# Side-chain swaps in a nanobody against MazF

Our target is the mRNA interferase MazF: MKNGVPEIGDVLWIRLEPVIGHEQGGGYPRPVVVLSHEAHNGPTHRVVAVPCTTKARGFSTEIPVSALPKPCVALIDQITTLDWVARRGEYREERVAQGELDAIRRSLKAFLMM

Our starting nanobody, numbered sequentially along the chain, is: QVQLQESGGGLVQPGGSLRLSCAASGFDAIRLMDSWVRQAPGEGREWVSSIKWKGGTKYYDDSVKGRFTIARDNVKNTLYLLMDSLKSDDTAVYYCTTVVQANPNSPPYFVWGQGTQVTVSS

This is the structural model for those sequences.
Amino acid sequence: MKNGVPEIGDVLWIRLEPVIGHEQGGGYPRPVVVLSHEAHNGPTHRVVAVPCTTKARGFSTEIPVSALPKPCVALIDQITTLDWVARRGEYREERVAQGELDAIRRSLKAFLMM
Amino acid sequence: QVQLQESGGGLVQPGGSLRLSCAASGFDAIRLMDSWVRQAPGEGREWVSSIKWKGGTKYYDDSVKGRFTIARDNVKNTLYLLMDSLKSDDTAVYYCTTVVQANPNSPPYFVWGQGTQVTVSS
């Protein structure tokens, strides 16, 4: 968090509804890892982020993160854009470790064939 | 390679106490966070407690706050769960798990123990 704006590697707690089918959601805030730069996140009120879940299934698109109280995985195949201002995203002083961020980035590169 | 082995489970009456241990070995890895997770028959896994390696911050599920204490002995490489005032609802297989990295540039991974049975019945 820099000057009240989410930074790359921050975890925000944010409501993901509405969601459909196999998308990560729920009626309560869910943790997301911010992947977009604060220079984008501030002016646009949007972040590009991946949601986290405690329900790991063992897929190669699941990256363990230790920034949260519970053992969680980041779901890189559910990368999305969220209005963090309108959704009242909450920062709780949680950041992913650099190696976790690097792993998320590497998995996204492979997944998107970049 | 990091390996985890739980012990200390058993049969105990309601209101009783147990101390679970999780011995860790093979540490050439960066440790990030240790956790206890439990699973009752026919149920999904339920998080119980965590302790972060950096800073030592402890977290508990609401259902165990005030009754359970997580602790880590870095000299013995052992994670503990001290369970007091046990209830029948605490009956489960208890697993320890840790998030580790082989080095700063490696992807993180979970290591899981084999589990230890805790049974609370009269």

Every structure here is computed rather than measured, and every outcome comes from comparing how the predicted interfaces score.

## F110S

We begin in the nanobody's CDR3 with F110S, and the mutant ranks worse than the start. F110 lies against three nonpolar MazF residues, P64, P71 and V73. With serine there, the prediction cannot place the nanobody reliably. A small polar side chain presumably cannot cover the patch that the ring covers. The starting design remains our running best.

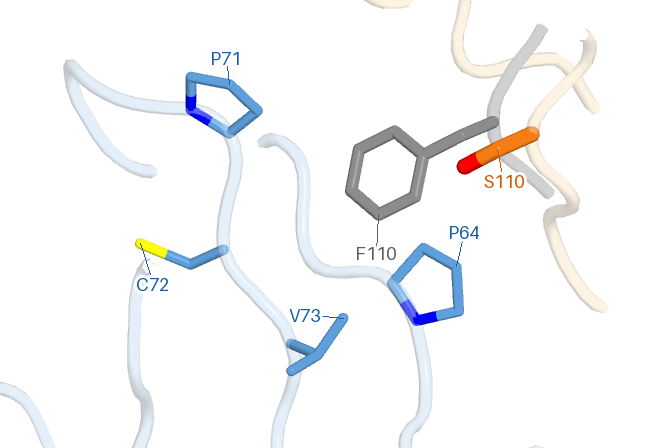
F110S beside MazF P64, P71, C72 and V73, with the old side chain gray, the new one orange and the target's residues blue. Dashes in these pictures mark polar contacts in a single prediction; the text counts only contacts that most of the models share.

## S50T, Q101M and S106D

Now take S50T in CDR2 with Q101M and S106D in CDR3: together they come out ahead in the prediction. T50 keeps serine's hydrogen bond to the backbone of MazF P69 and, with an extra methyl group, also rests against that proline. M101 settles against target G99, which glutamine only grazes. D106, like serine, hardly reaches target G99 and R106. Elsewhere, the nanobody's K52 gains a hydrogen bond to the backbone of MazF S66.

Closer packing may explain the gain, though we cannot credit any single swap. All three go into the running best.

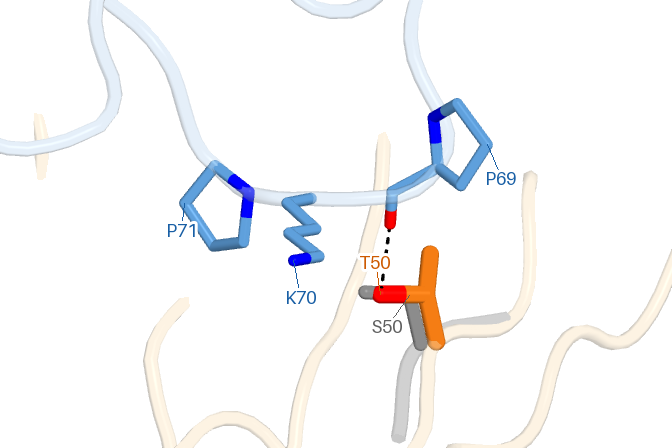
S50T with MazF P69, K70 and P71.

## L32Y

In CDR1, L32Y leaves the ranking about level. Tyrosine keeps leucine's contact with MazF S66 and extends to A97. Meanwhile, the nanobody's K52 loses its hydrogen bond to the backbone of target A67, and its P108 loses contact with target E100. Perhaps the gains and losses cancel. The running best keeps leucine.

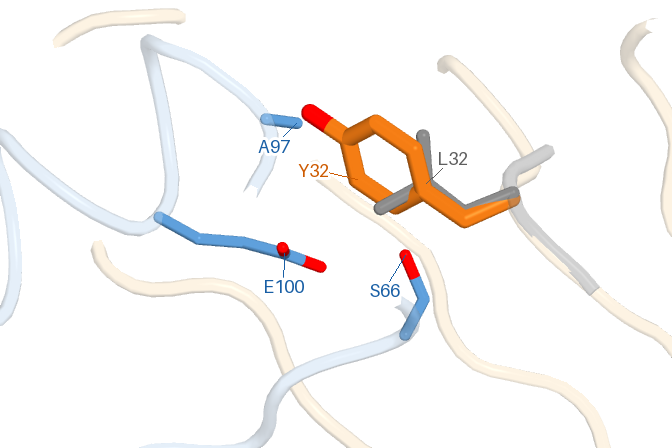
L32Y near target residues S66, A97 and E100.

## K52I

What about K52I, in CDR2? This mutant is a far poorer predicted binder. In the running best, lysine hydrogen bonds to the backbone of MazF S66, A67 and L68. An amino group on a long, flexible stalk suits the exposed carbonyls of a loop. Isoleucine's side chain can make none of those bonds, which is probably why no dependable binding arrangement emerges. We keep lysine.

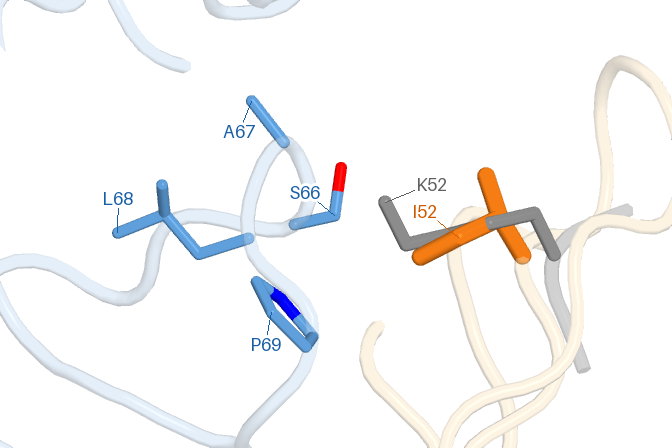
K52I alongside MazF S66, A67, L68 and P69.

## L32Y, M33K and T50S

Combining L32Y and M33K in CDR1 with T50S in CDR2 is predicted to destabilize the complex. Y32 touches MazF S66, A97 and E100. K33 keeps methionine's contact with target S66 but exchanges the one with P71 for hydrogen bonds to the backbone of L68, P69 and K70. The backbone of nanobody D106 also bonds to target R106.

Now look at the losses. S50 still bonds to MazF P69 but no longer rests against it. The nanobody's K52 loses its bonds to target S66 and A67, and its V99 comes away from S66. The new contacts apparently do not repay the old ones, and we keep none of these swaps.

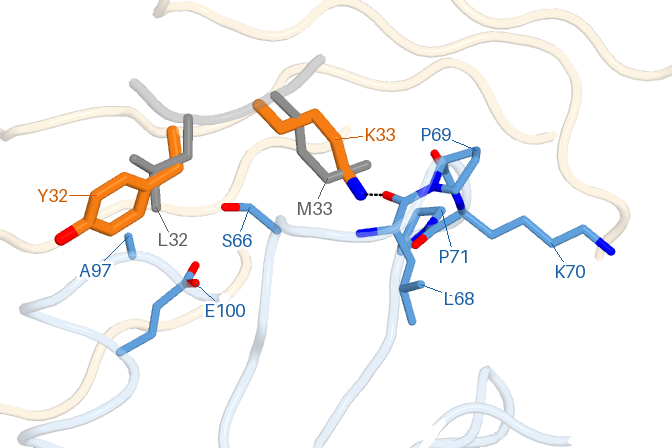
M33K and L32Y among MazF S66, L68, P69, K70, P71, A97 and E100.

## T97F, P108L and F110L

The CDR3 swaps T97F, P108L and F110L give a mutant that is far inferior by the score. In the running best, T97 just brushes MazF P71, P108 sits against target I63, P64 and E100, and F110 covers target P64, P71 and V73. The mutant has no trustworthy placement, so we cannot read its contacts. Added bulk at 97 or the loss of either ring could be responsible. The running best stands.

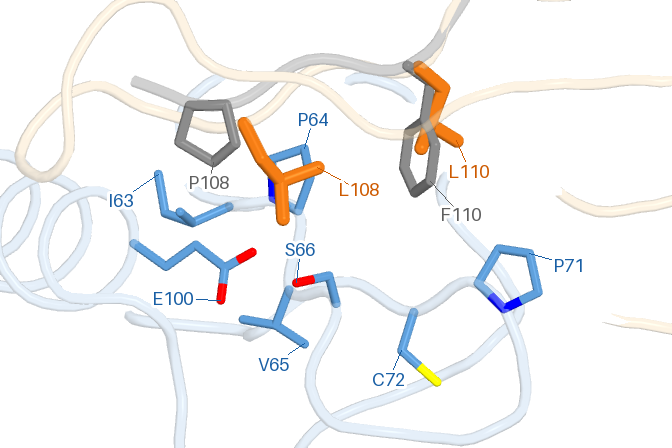
P108L and F110L laid onto the earlier design's pose, near MazF I63, P64, P71 and E100.

## Y59V and P104R

With Y59V in CDR2 and P104R in CDR3, the design falls far behind in the prediction, and its position on MazF becomes uncertain. Before the swaps, Y59 lies against target P69, a favorable pairing of an aromatic ring with proline, while P104 only skims target G99. Valine may be too short to replace the ring, and removing a proline may loosen CDR3. We cannot separate the two effects, and we drop both swaps.

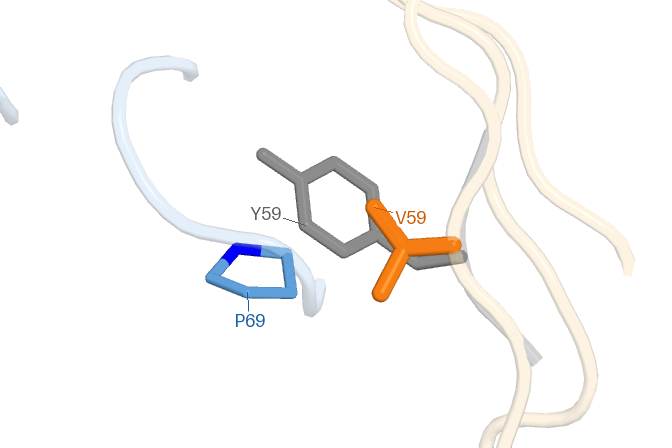
Y59V next to MazF P69.

## P108I

On its own, P108I ranks far worse. The CDR3 proline contacts MazF I63, P64 and E100, where a strand and a helix lie close together, and with isoleucine we get no reliable complex. Notice that both side chains are nonpolar. We can infer that proline's compact shape or its restraint on the backbone matters here, and proline stays.

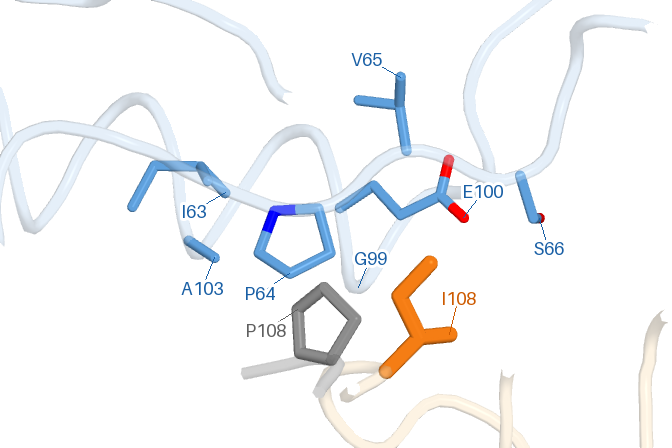
P108I with surrounding MazF residues, including I63, P64, E100 and A103.

## V99I

Also in CDR3, V99I is predicted to stabilize the complex. Valine touches MazF S66, and isoleucine holds that contact while reaching P71 as well. It has the same branching near the backbone and one more carbon, which plausibly fills a small gap. Because this swap comes alone, we can give it the credit, and I99 joins the running best.

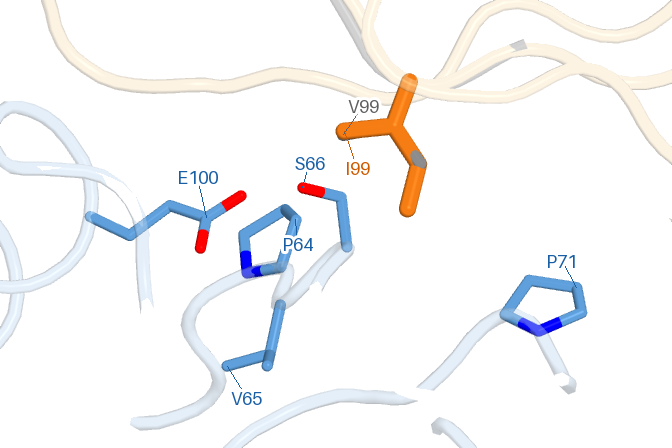
V99I among target residues P64, V65, S66, P71 and E100.

## M33Y

Back in CDR1, M33Y makes a much poorer predicted binder. Methionine fits against MazF S66 and P71, whereas the tyrosine mutant cannot be positioned with any assurance. A slender, flexible chain can follow the contour of this loop, and a broad, rigid ring probably cannot. Methionine stays.

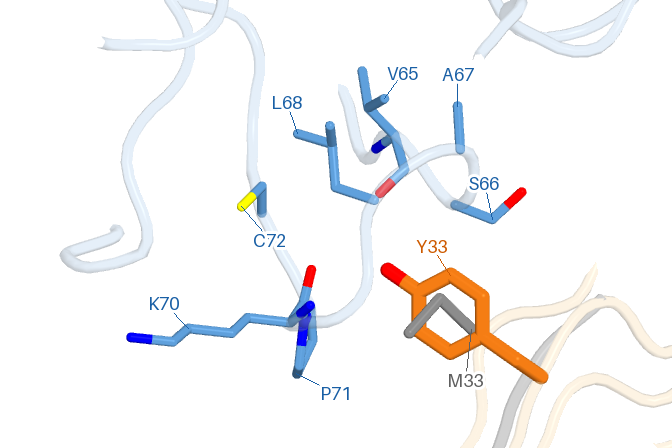
M33Y overlaid on the earlier design's pose, beside MazF residues including S66, L68 and P71.

## Y59I, P108R and F110M

Put Y59I in CDR2 together with P108R and F110M in CDR3, and the mutant comes out far behind in the prediction. Each swap removes a ring from the interface: Y59 from MazF P69, P108 from target P64 and E100, and F110 from target P64, P71 and V73. You might expect arginine to pair with the target's E100, but there is no credible arrangement to support that. The blame cannot be divided, and the running best is unchanged.

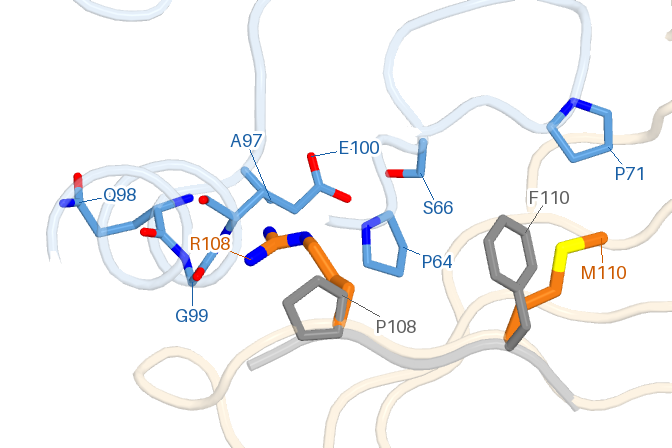
P108R and F110M placed on the earlier design's pose, with MazF residues including P64, P71 and E100.

## T50S and M101Q

Here T50S and M101Q restore two starting residues, and the result is inferior by the score. In CDR2, serine retains the hydrogen bond to the backbone of MazF P69 but gives up threonine's packing. In CDR3, residue 101 scarcely meets target G99, whether as methionine or glutamine. The nanobody's K52 also loses its bonds to target S66 and L68. The visible losses thus point toward CDR2, although neither swap is isolated. We carry on with T50 and M101.

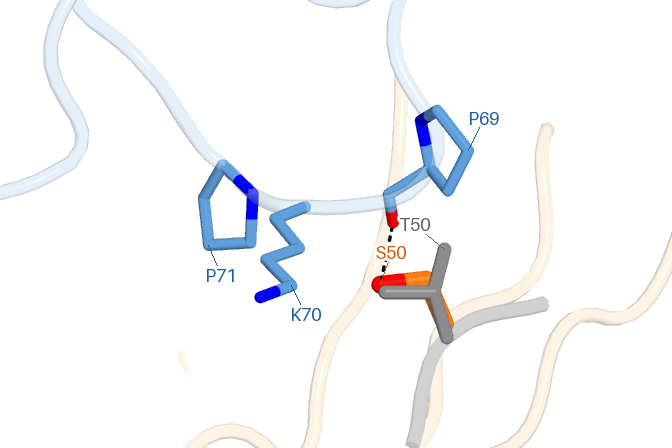
T50S beside target residues P69, K70 and P71.

## I99L

The CDR3 swap I99L simply moves a branch along the side chain, and it ranks worse. Isoleucine touches MazF S66 and P71, while leucine shifts to P64, V65 and S66. Other contacts suffer too: nanobody K52 loses its bond to target L68, and nanobody F110 parts from target V73. Since the two side chains are the same size, shape seems to be what counts. We retain isoleucine.

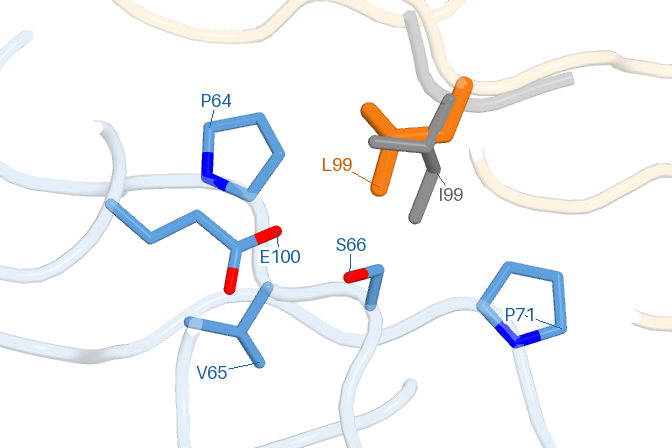
I99L with MazF P64, V65, S66, P71 and E100.

## S35T, Y59T and P108Q

S35T, Y59T and P108Q, one swap in each CDR, are predicted to destabilize the complex greatly. The original residues meet MazF at P71, at P69, and at P64 and E100, respectively. Their replacements leave the docking too uncertain to interpret. Having seen P108I, we may suspect the loss of proline, but either threonine could contribute. None is carried forward.

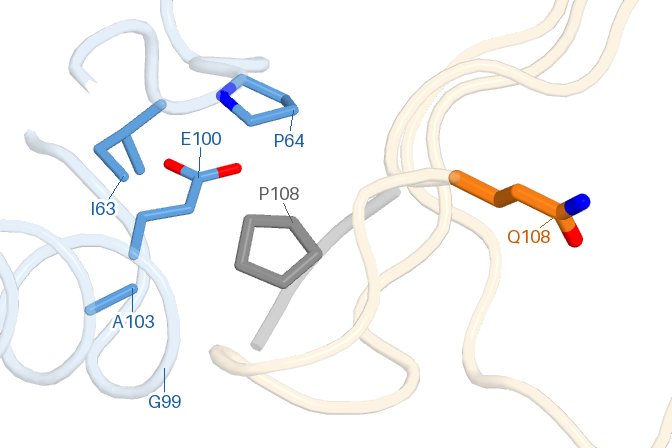
P108Q superposed on the earlier design's pose, near MazF I63, P64, G99, E100 and A103.

## T50I, P107I and P108W

Next, T50I in CDR2 joins P107I and P108W in CDR3, and the mutant ranks far worse, with no convincing placement. Isoleucine lacks the hydroxyl that T50 offers to the backbone of MazF P69. P107 only lightly touches target G99, A103 and R106, but it may help hold its neighbor P108 against target P64 and E100. Two bulky replacements could well reshape that part of CDR3. We set all three swaps aside.

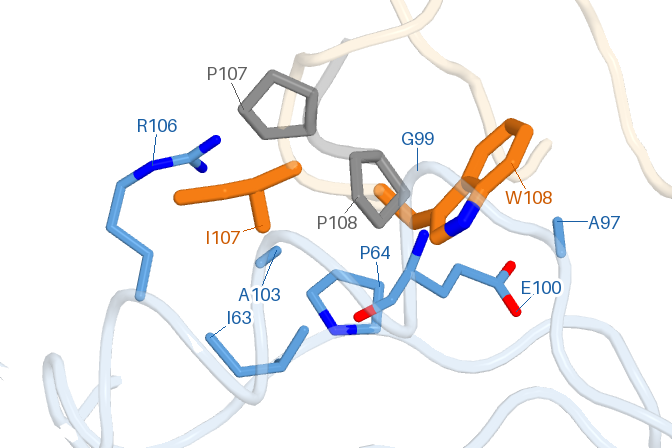
P108W and P107I laid onto the earlier design's pose, near MazF P64, G99, E100, A103 and R106.

## L32F, M33W and K52I

A mutant carrying L32F and M33W in CDR1 and K52I in CDR2 is far inferior by the score. All three original residues engage MazF S66, with M33 also touching target P71 and K52 also bonding to target L68. The new contacts cannot be modelled reliably. We have seen K52I suffice for a large drop, and tryptophan may crowd position 33, as we suspect tyrosine does. We learn little about L32F, and the running best holds.

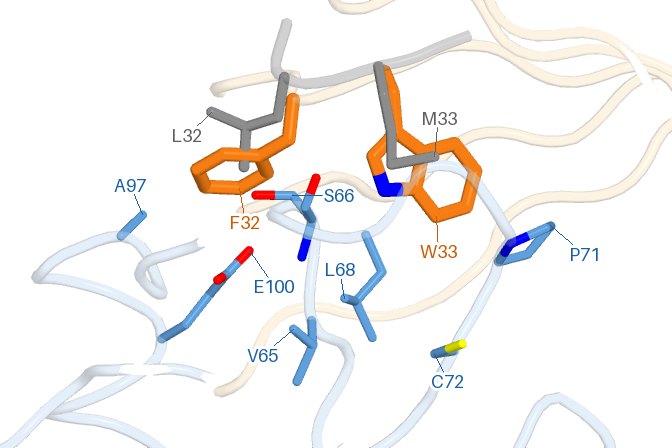
M33W and L32F near MazF residues including S66, P71, A97 and E100.

## S35N

The small CDR1 swap S35N yields a far poorer predicted binder. Serine sits against MazF P71, and so does asparagine, so the contacts do not explain the drop. Space may be tight there, but that is a guess. Serine stays.

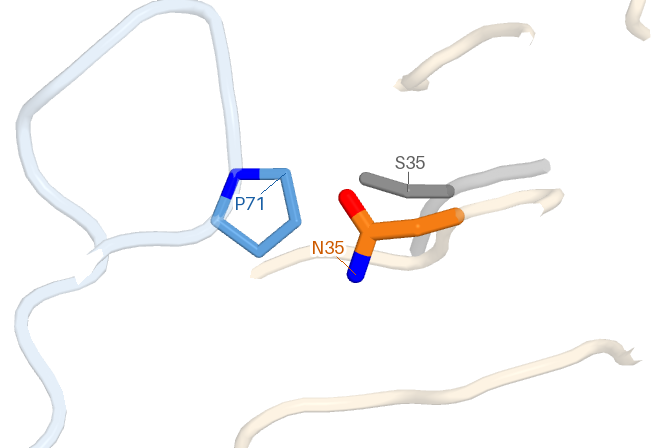
S35N next to target P71.

## L32Y and M101Q

Pair L32Y in CDR1 with M101Q in CDR3, and the mutant is superior by the score. Y32 adds MazF A97 and E100 to leucine's contact with S66. Where methionine only grazes target G99, Q101 lies against it and hydrogen bonds to its backbone. The backbones of nanobody P104 and D106 both gain bonds to target R106. In exchange, nanobody K52 loses its bond to target L68, and nanobody I99 leaves target P71.

Remember that L32Y alone is neutral in an earlier background, and that M101Q with T50S ranks worse. Their value therefore seems to depend on their surroundings, and here they may jointly improve the fit around the target's helix. Both are kept.

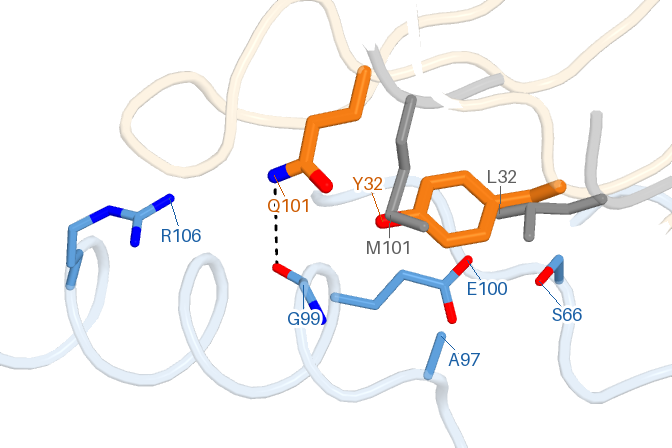
L32Y and M101Q with MazF S66, A97, G99, E100 and R106.

## L32Y, S50T, V99I and S106D together

That last mutant is our overall best, and it ranks far better than the start, with a confidently predicted interface. Position 101 is back to glutamine, leaving four net swaps.

Here is its sequence: QVQLQESGGGLVQPGGSLRLSCAASGFDAIRYMDSWVRQAPGEGREWVSTIKWKGGTKYYDDSVKGRFTIARDNVKNTLYLLMDSLKSDDTAVYYCTTIVQANPNDPPYFVWGQGTQVTVSS

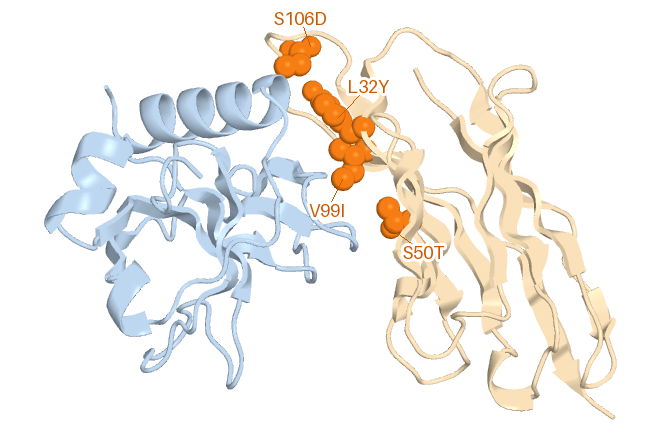
The whole final complex, with MazF pale blue, the nanobody pale orange and the side chains that differ from the start as orange spheres.

## What MazF wants from a binder

Along the MazF loop from S66 to P71, the predictions favor hydrogen bonds to the backbone and close packing around the prolines. On the nanobody, that means lysine at 52 and threonine at 50 for the bonds, flexible methionine at 33 and small serine at 35. The aromatic Y59 and framework W47 both cover target P69, though Y59 is never swapped alone and W47 is never swapped at all.

Around target P64, they favor phenylalanine at nanobody position 110, proline at 108, and isoleucine over valine or leucine at 99. Toward the target's helix, they favor nanobody Y32 together with Q101, while the CDR3 backbone bonds to target R106. The separate worth of aspartate at nanobody position 106 remains untested.

As for what to avoid, the predictions argue against replacing the nanobody's K52 or P108, shrinking F110 to serine, putting a large ring at 33 or enlarging residue 35. And whenever a swap adds a contact, check what the rest of the modelled interface gives up for it.